Nanobody substitutions against an XRE family transcriptional regulator

A helical surface rich in glutamate, lysine and arginine poses an awkward chemical problem. These side chains offer charged tips for pairing and hydrocarbon stems for packing, and a binder must repay the cost of displacing water from whatever it covers. Here that surface belongs to a bacterial XRE family transcriptional regulator, and the binder is a 124-residue nanobody.

Target sequence: MFGDYFKELRKSKDVTQKQIADAIGKSTMLISGIETGKNGPFTEADLESVSEVLSLSEVEKKQLFIEAAKAKGTLPIHLLDYVIKHDEVFCLLEILAQRKLEGTSLTEIVRYAKEIE

Starting nanobody: QVQLVESGGGLVQAGGSLRLSCAASERISDLYAMGWFRQAPGKEREFVAAIKLALFSKDYADSVKGRFTISRDNNKNTISLQMNSLKPEDTAVYYCAATDIRTDPSYEGGYDHWGQGTQVTVSS

Structure prediction before any mutation:
Amino acid sequence: MFGDYFKELRKSKDVTQKQIADAIGKSTMLISGIETGKNGPFTEADLESVSEVLSLSEVEKKQLFIEAAKAKGTLPIHLLDYVIKHDEVFCLLEILAQRKLEGTSLTEIVRYAKEIE
Amino acid sequence: QVQLVESGGGLVQAGGSLRLSCAASERISDLYAMGWFRQAPGKEREFVAAIKLALFSKDYADSVKGRFTISRDNNKNTISLQMNSLKPEDTAVYYCAATDIRTDPSYEGGYDHWGQGTQVTVSS
């Protein structure tokens, strides 16, 4: 659940709910609601400011955006933009889904994609 | 490249405890997961425990659940494996591993960085 994950991330950086709220121009009640699951996750615009306040690494920031998008049932906006601009990616996703590739097979495909010259 | 150094191995009697540590040459906040694998003589290397660092989630092999605890220390840039109620079957070389790929943390092939290993011997 996004709220539990975000609460732990925020606490790991010794940042208060008030500091998050101040950084995005929102109330501490909104932040508390996100962490308890009463509210949906942050917008991506707010997540940029949240990432800066938390001093997130690139890996941590990518994970935060992914978890927020997953909680909304979608992809991060930059990935959606990439997918819709490249017919080959639709084809790839269809093949992966049709073959029901999971786990270790997907990991090996990721490795291959990282190594293409 | 991430360099990993294990420590804390040794000899202990059955029922005893050991704590392994793994120090990383890079900040562990820059990694997706770190974990422990072990290899007994003549056997395949097997999964023991892992932590998805950015997700704060932990995974354990069934054979060690309830006895082993993986933890992280961001200040020391380490992960640790607290091993309690040790059995002779836990005797192995324990390897620390790390990855930046979002993968099943029990999948050995998902890890790109490996330590040299530390010997754990549990006597009867």
């Amino acid at each position: 659940m996004f709220g539990d994950y975000f609460k732990e991330l925020r606490k790991s950086k010794d940042v208060t709910q008030k500091q998050i709220a101040d950084a995005i121009g929102k109330s501490t009640m909104l932040i508390s609601g996100i962490e308890t699951g009463k509210n949906g996750p942050f917008t991506e615009a707010d997540l940029e400011s949240v990432s800066e306040v938390l001093s997130l690494s690139e890996v941590e920031k990518k994970q935060l955006f992914i978890e927020a998008a997953k909680a909304k049932g979608t992809l991060p906006i930059h990935l959606l933009d990439y997918v819709i601009k490249h017919d080959e990616v639709f084809c790839l996703l269809e093949i992966l889904a049709q073959r029901k590739l999971e786990g270790t097979s997907l990991t090996e495909i990721v490795r291959y994609a990282k190594e293409i010259e | 490249q991430v360099q990993l150094v294990e420590s804390g191995g040794g000899l202990v009697q059955a029922g005893g405890s050991l704590r392994l540590s793994c120090a990383a040459s890079e900040r562990i906040s820059d990694l997706y997961a770190m974990g422990w694998f072990r290899q007994a003589p003549g056997k395949e290397r097997e999964f023991v425990a892992a932590i998805k660092l950015a997700l704060f989630s932990k995974d354990y092999a069934d054979s060690v659940k309830g006895r082993f605890t993986i933890s992280r220390d961001n200040n020391k840039n380490t992960i640790s494996l607290q091993m309690n109620s040790l059995k002779p079957e836990d005797t192995a070389v324990y390897y620390c591993a790390a990855t930046d790929i979002r993968t099943d943390p029990s999948y050995e092939g998902g890890y790109d960085h490996w330590g040299q290993g530390t010997q754990v011997t549990v006597s009867s």

All structures and binding effects here are model predictions, and experiments might show otherwise. Numbering runs sequentially along each chain and follows no antibody scheme.

At the start, the binder's CDR1 meets target S57 and E60, while CDR2 lies against the target's N-terminal helix and the helix bearing Q63. CDR3 reaches from there to target residues T104 through K114. Each variant is built on the incumbent, the best design so far, and compared with it.

The model says F to N at position 56 weakens the interface. The CDR2 phenylalanine rests against target E8, L9 and S12, a surface that a small amide probably covers poorly. The variant cannot be placed reliably, so its contacts are unknown.

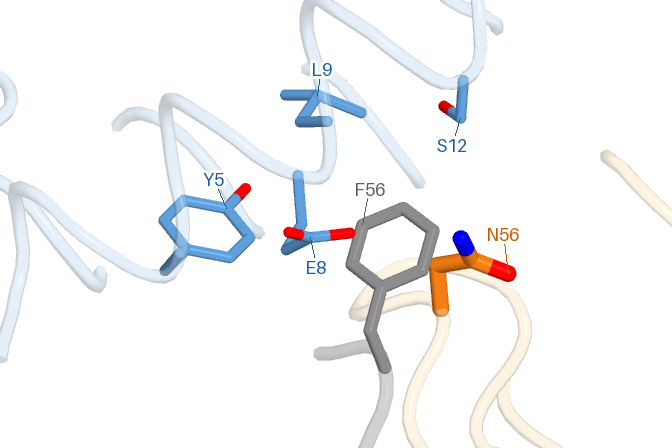
F to N at position 56 with target Y5, E8, L9 and S12, showing the old side chain in gray, the new in orange and the target in blue. In every panel, a dashed line is a polar contact in that particular model; the text goes by what most predictions agree on, which may be fewer bonds.

With F to Y at position 56 and G to D at position 110, the complex is predicted to form far less readily. One substitution adds a hydroxyl to the ring beside target L9, and the other adds charge where glycine grazes target T107 and R111. There is no dependable structure to help apportion the loss.

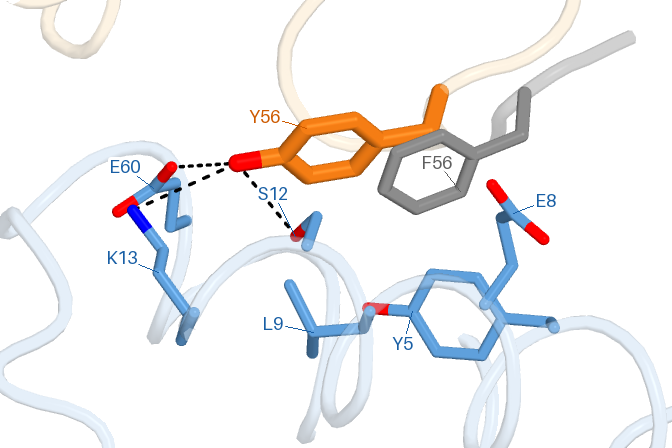
F to Y at position 56, with target Y5, E8, L9, S12, K13 and E60.

In this binder, I to Y at position 101 with D to S at position 112 sharply reduces predicted binding. Both original residues engage target R111, through packing and a salt bridge respectively. Serine cannot keep that charge pair, although the new geometry is uncertain.

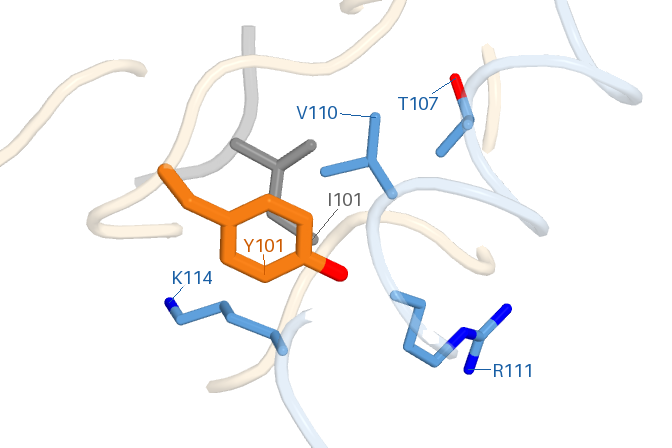
I to Y at position 101, with target T107, V110, R111 and K114.

G to S at position 109 with G to D at position 110 is predicted to be about indistinguishable from the incumbent. The backbone hydrogen bond to target R111 passes from position 109 to the new aspartate, which also bonds to target T107. Binder Y107 gains target G103 but loses T107 and its bond to E108. These changes seem to cancel, and the starting design stays.

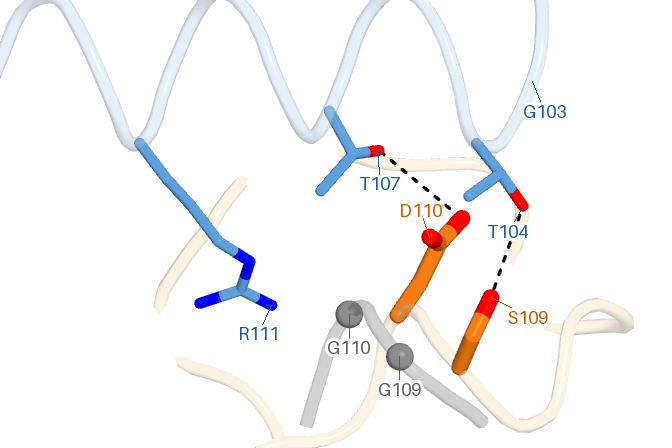
G to S at position 109 and G to D at position 110, with target G103, T104, T107 and R111.

The binder with L to Y at position 31 and Y to I at position 107 is expected to bind more avidly, and becomes the incumbent. Either residue at 31 only brushes target V59. Isoleucine 107 gives up the hydrogen bond to target E108 but covers G103 as well as T104 and T107, suggesting that a compact nonpolar group suits this patch. Binder D112 gains a salt bridge to target K114, while binder T103 loses its bond to target T107. Neither substitution is tested alone.

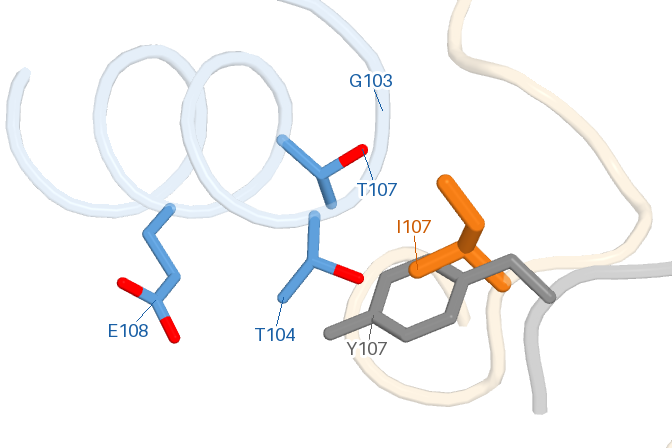
Y to I at position 107, with target G103, T104, T107 and E108.

Change R to F at position 102, and the modelled binder now engages the target more readily. Arginine hydrogen-bonds to target Q63 and touches I66, but lies near the like charge of K70. Phenylalanine spreads across target V59, K62, Q63 and I66. Broader packing and relief of repulsion plausibly outweigh the lost bond, and the substitution is kept.

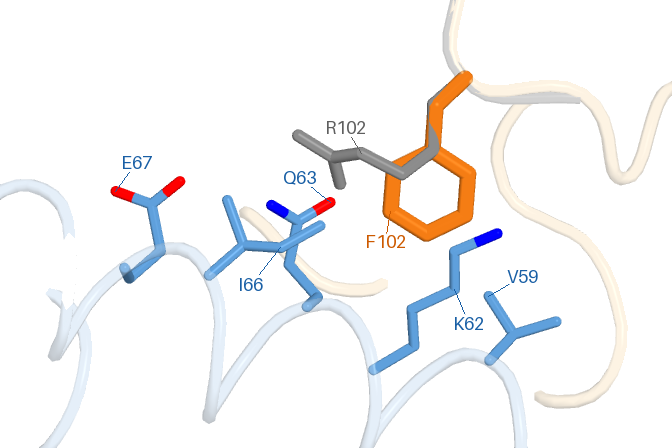
R to F at position 102, with target V59, K62, Q63, I66 and E67.

The model says I to L at position 101 with G to R at position 109 strengthens the interface, so both carry forward. Leucine keeps contact with target K114 but leaves R111. The new arginine preserves the backbone bond to target R111, lies along E108 and R111, and forms a salt bridge with E108. That pairing may offset the nearby positive charge of R111, though leucine's share is unknown.

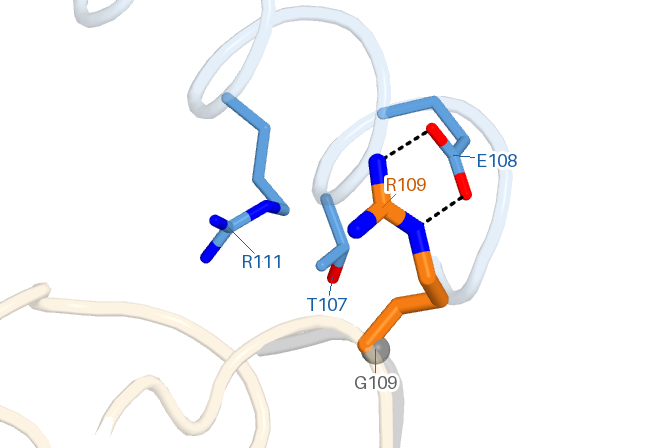
G to R at position 109, with target T107, E108 and R111.

With A to V at position 54 and F to P at position 56, the complex is predicted to form less readily. Valine adds target V59 to its E60 and Q63 contacts, but proline has no lasting hold on the N-terminal helix, and binder L55 loses target E67. Removing the aromatic ring and constraining the loop could both contribute.

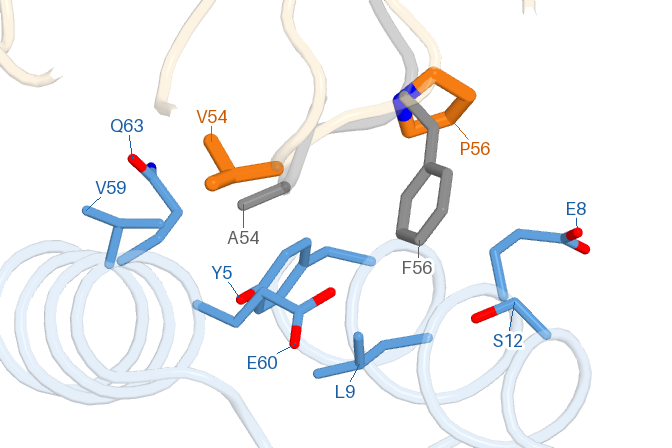
A to V at position 54 and F to P at position 56, with target Y5, E8, L9, S12, V59, E60 and Q63.

In this binder, S to N at position 29 leaves predicted binding about the same, and serine stays. Asparagine retains the backbone bond to target S57 and the packing against E60, and adds a hydrogen bond to E60. That bond may merely replace one with water.

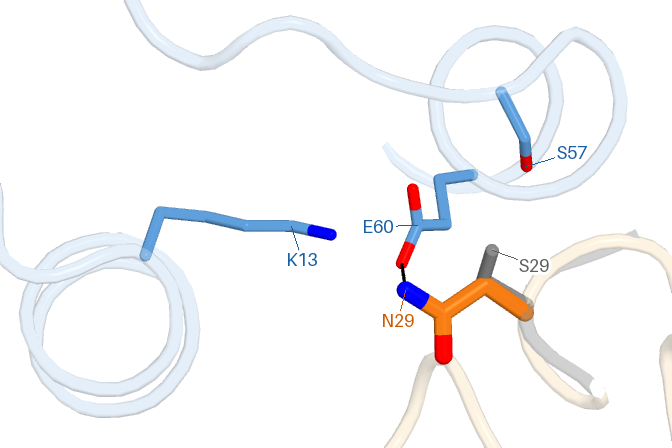
S to N at position 29, with target K13, S57 and E60.

Y to H at position 32 with F to E at position 102 is predicted to bind more loosely than the incumbent. Position 32 skims target V59 and Q63 either way. Glutamate trades the ring's broad packing for a salt bridge to target K62, apparently a poor exchange.

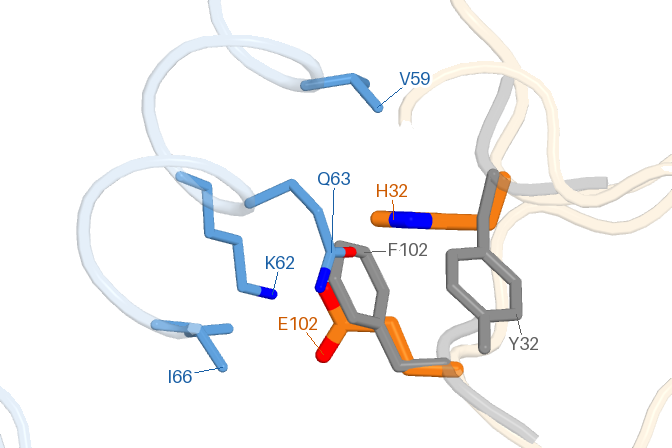
Y to H at position 32 and F to E at position 102, with target V59, K62, Q63 and I66.

The binder with S to K at position 29 is expected to bind about as avidly as the incumbent, which stays. Lysine keeps the contacts with target S57 and E60 and bonds to the backbone of target S55. It also approaches target K13, where repulsion may cancel any gain.

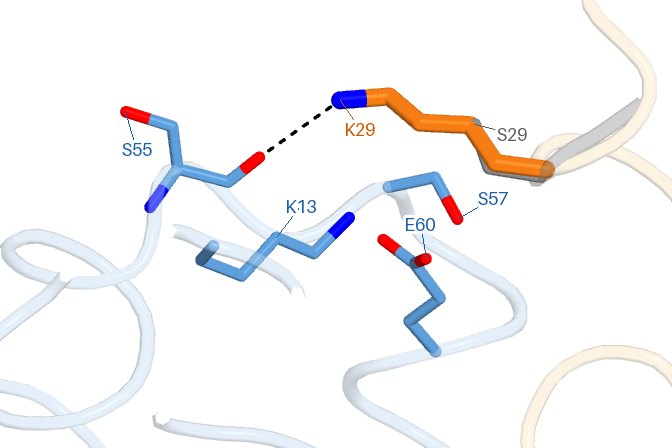
S to K at position 29, with target K13, S55, S57 and E60.

Change Y to N at position 32 and T to E at position 103, and the modelled binder engages the target far less readily. Threonine sits against target T107 and V110, whereas glutamate hardly reaches them, perhaps being too long and charged to settle there. Asparagine picks up target V59 as binder F102 loses it, and a new contact between binder F56 and target Y5 does not rescue the variant.

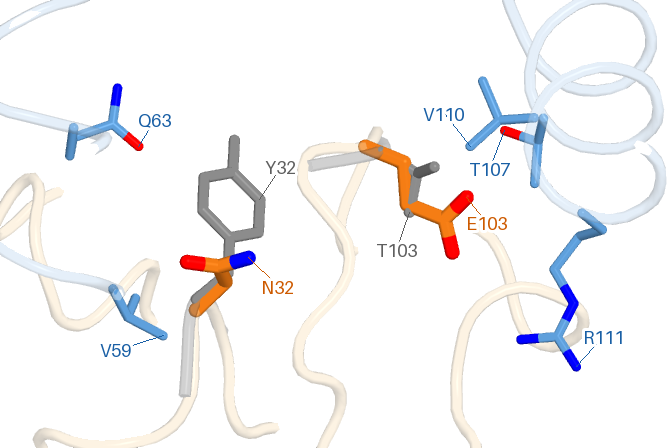
Y to N at position 32 and T to E at position 103, with target V59, Q63, T107, V110 and R111.

The model says F to D at position 102 weakens the interface. The ring's packing from target V59 to I66 dwindles to glancing contact with Q63 and I66. This single substitution supports the idea that the patch prefers a large nonpolar group.

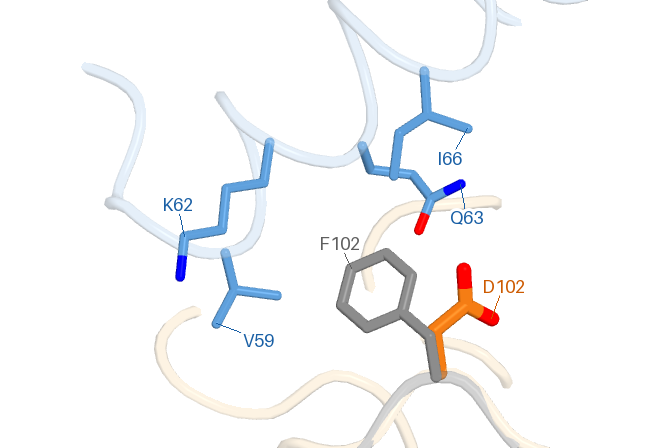
F to D at position 102, with target V59, K62, Q63 and I66.

With L to V at position 55 and F to N at position 56, the complex is predicted to form less readily. Valine keeps target Y5 and gains E8 but loses Q63 and E67, while asparagine only grazes E8. Binder A54 also leaves target E60 and Q63, although binder Y32 gains Q63. The shorter side chains seem unable to bridge the two helices.

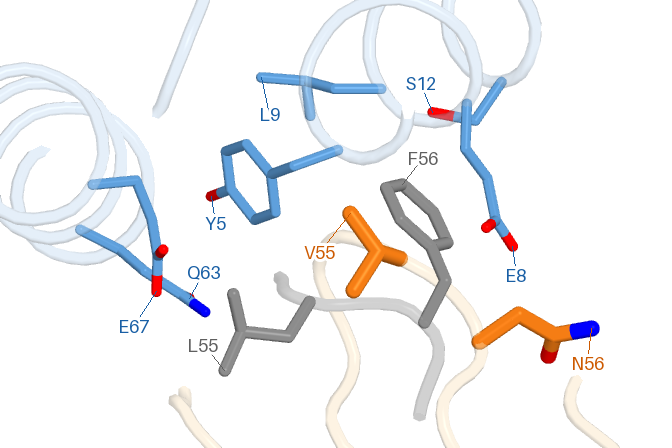
L to V at position 55 and F to N at position 56, with target Y5, E8, L9, S12, Q63 and E67.

In this binder, A to V at position 54 with L to V at position 101 reduces predicted binding. Valine 54 again adds target V59, and binder R109 gains target T107 and a salt bridge to E115, but valine 101 largely lets go of target K114. These mixed changes do not clearly explain the loss.

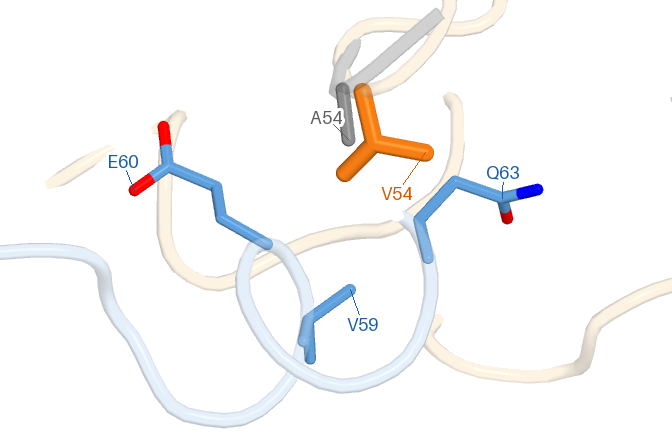
A to V at position 54, with target V59, E60 and Q63.

L to V at position 101 with R to K at position 109 is predicted to give a looser complex. This time valine contacts target V110 as well as K114. Lysine keeps the salt bridge to target E108 and reaches T104 but loses the packing and backbone bond to R111, while binder F102 loses target K62. Preserving the charge pair appears insufficient.

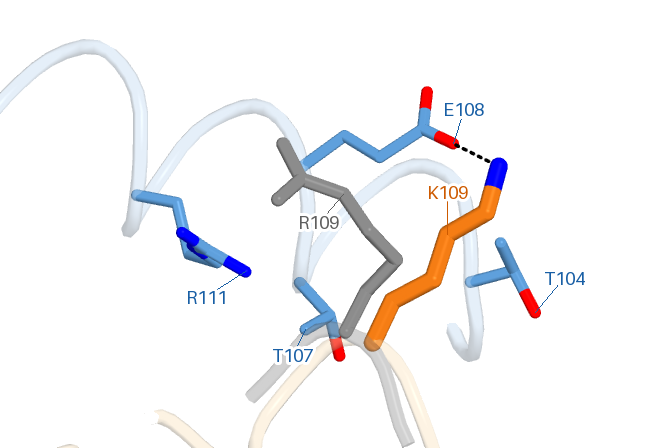
R to K at position 109, with target T104, T107, E108 and R111.

The binder with F to M at position 56 and R to E at position 109 is expected to bind less avidly. Methionine holds target E8 and L9 but misses S12. Glutamate keeps the backbone bond to target R111 and touches T104, yet faces E108 with a like charge in place of a salt bridge. Either substitution could be costly.

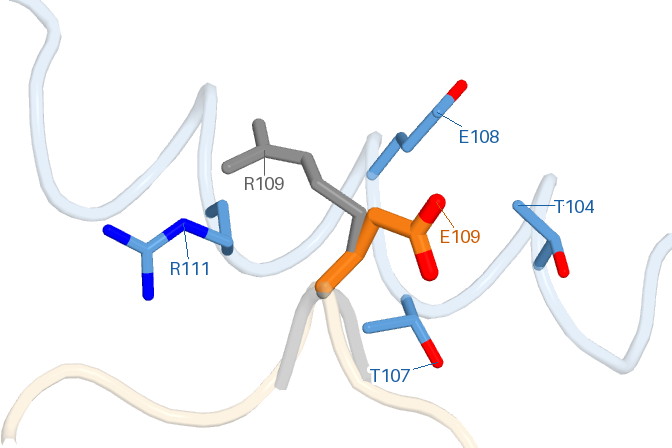
R to E at position 109, with target T104, T107, E108 and R111.

Change F to N at position 56 and I to Q at position 107, and the modelled binder engages the target less readily. Asparagine maintains none of the ring's contacts. Glutamine stays on target T104 and T107 and hydrogen-bonds to T104, but leaves G103, and binder R109 stops packing against target E108. The new bond probably cannot repay the lost packing.

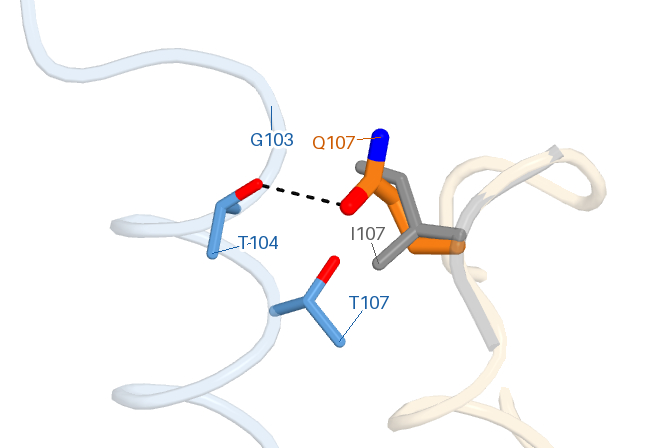
I to Q at position 107, with target G103, T104 and T107.

The best design overall carries L to Y at position 31, I to L at 101, R to F at 102, Y to I at 107 and G to R at 109. Its interface is modelled with confidence, and it is predicted to bind far better than the start.

Final nanobody: QVQLVESGGGLVQAGGSLRLSCAASERISDYYAMGWFRQAPGKEREFVAAIKLALFSKDYADSVKGRFTISRDNNKNTISLQMNSLKPEDTAVYYCAATDLFTDPSIERGYDHWGQGTQVTVSS

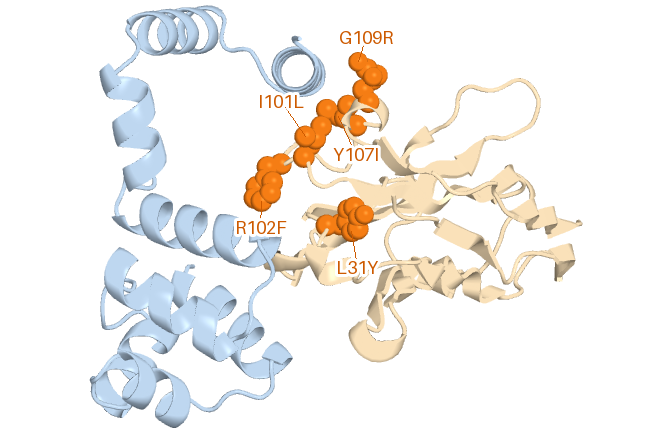
The whole final complex, with the target pale blue, the binder pale orange and side chains that differ from the start as orange spheres.

Against this target, the predictions favor nonpolar packing flanked by matched charges. The clearest cases, each tested by single substitution, are phenylalanine at binder position 102, spanning target V59, K62, Q63 and I66, and phenylalanine at 56, against target E8, L9 and S12. Paired substitutions more tentatively support alanine at 54, leucine at 55 and 101, threonine at 103 and isoleucine at 107. For charge, the favored design pairs binder R109 with target E108, binder D100 with target K114, and binder D112 with target R111 and K114. Binder position 29 bonds through its backbone and tolerates each polar side chain tried.

The predictions argue against shrinking the CDR2 side chains at 55 and 56, placing acids at binder positions 102, 103 or 109, or giving up broad packing for an isolated hydrogen bond or salt bridge.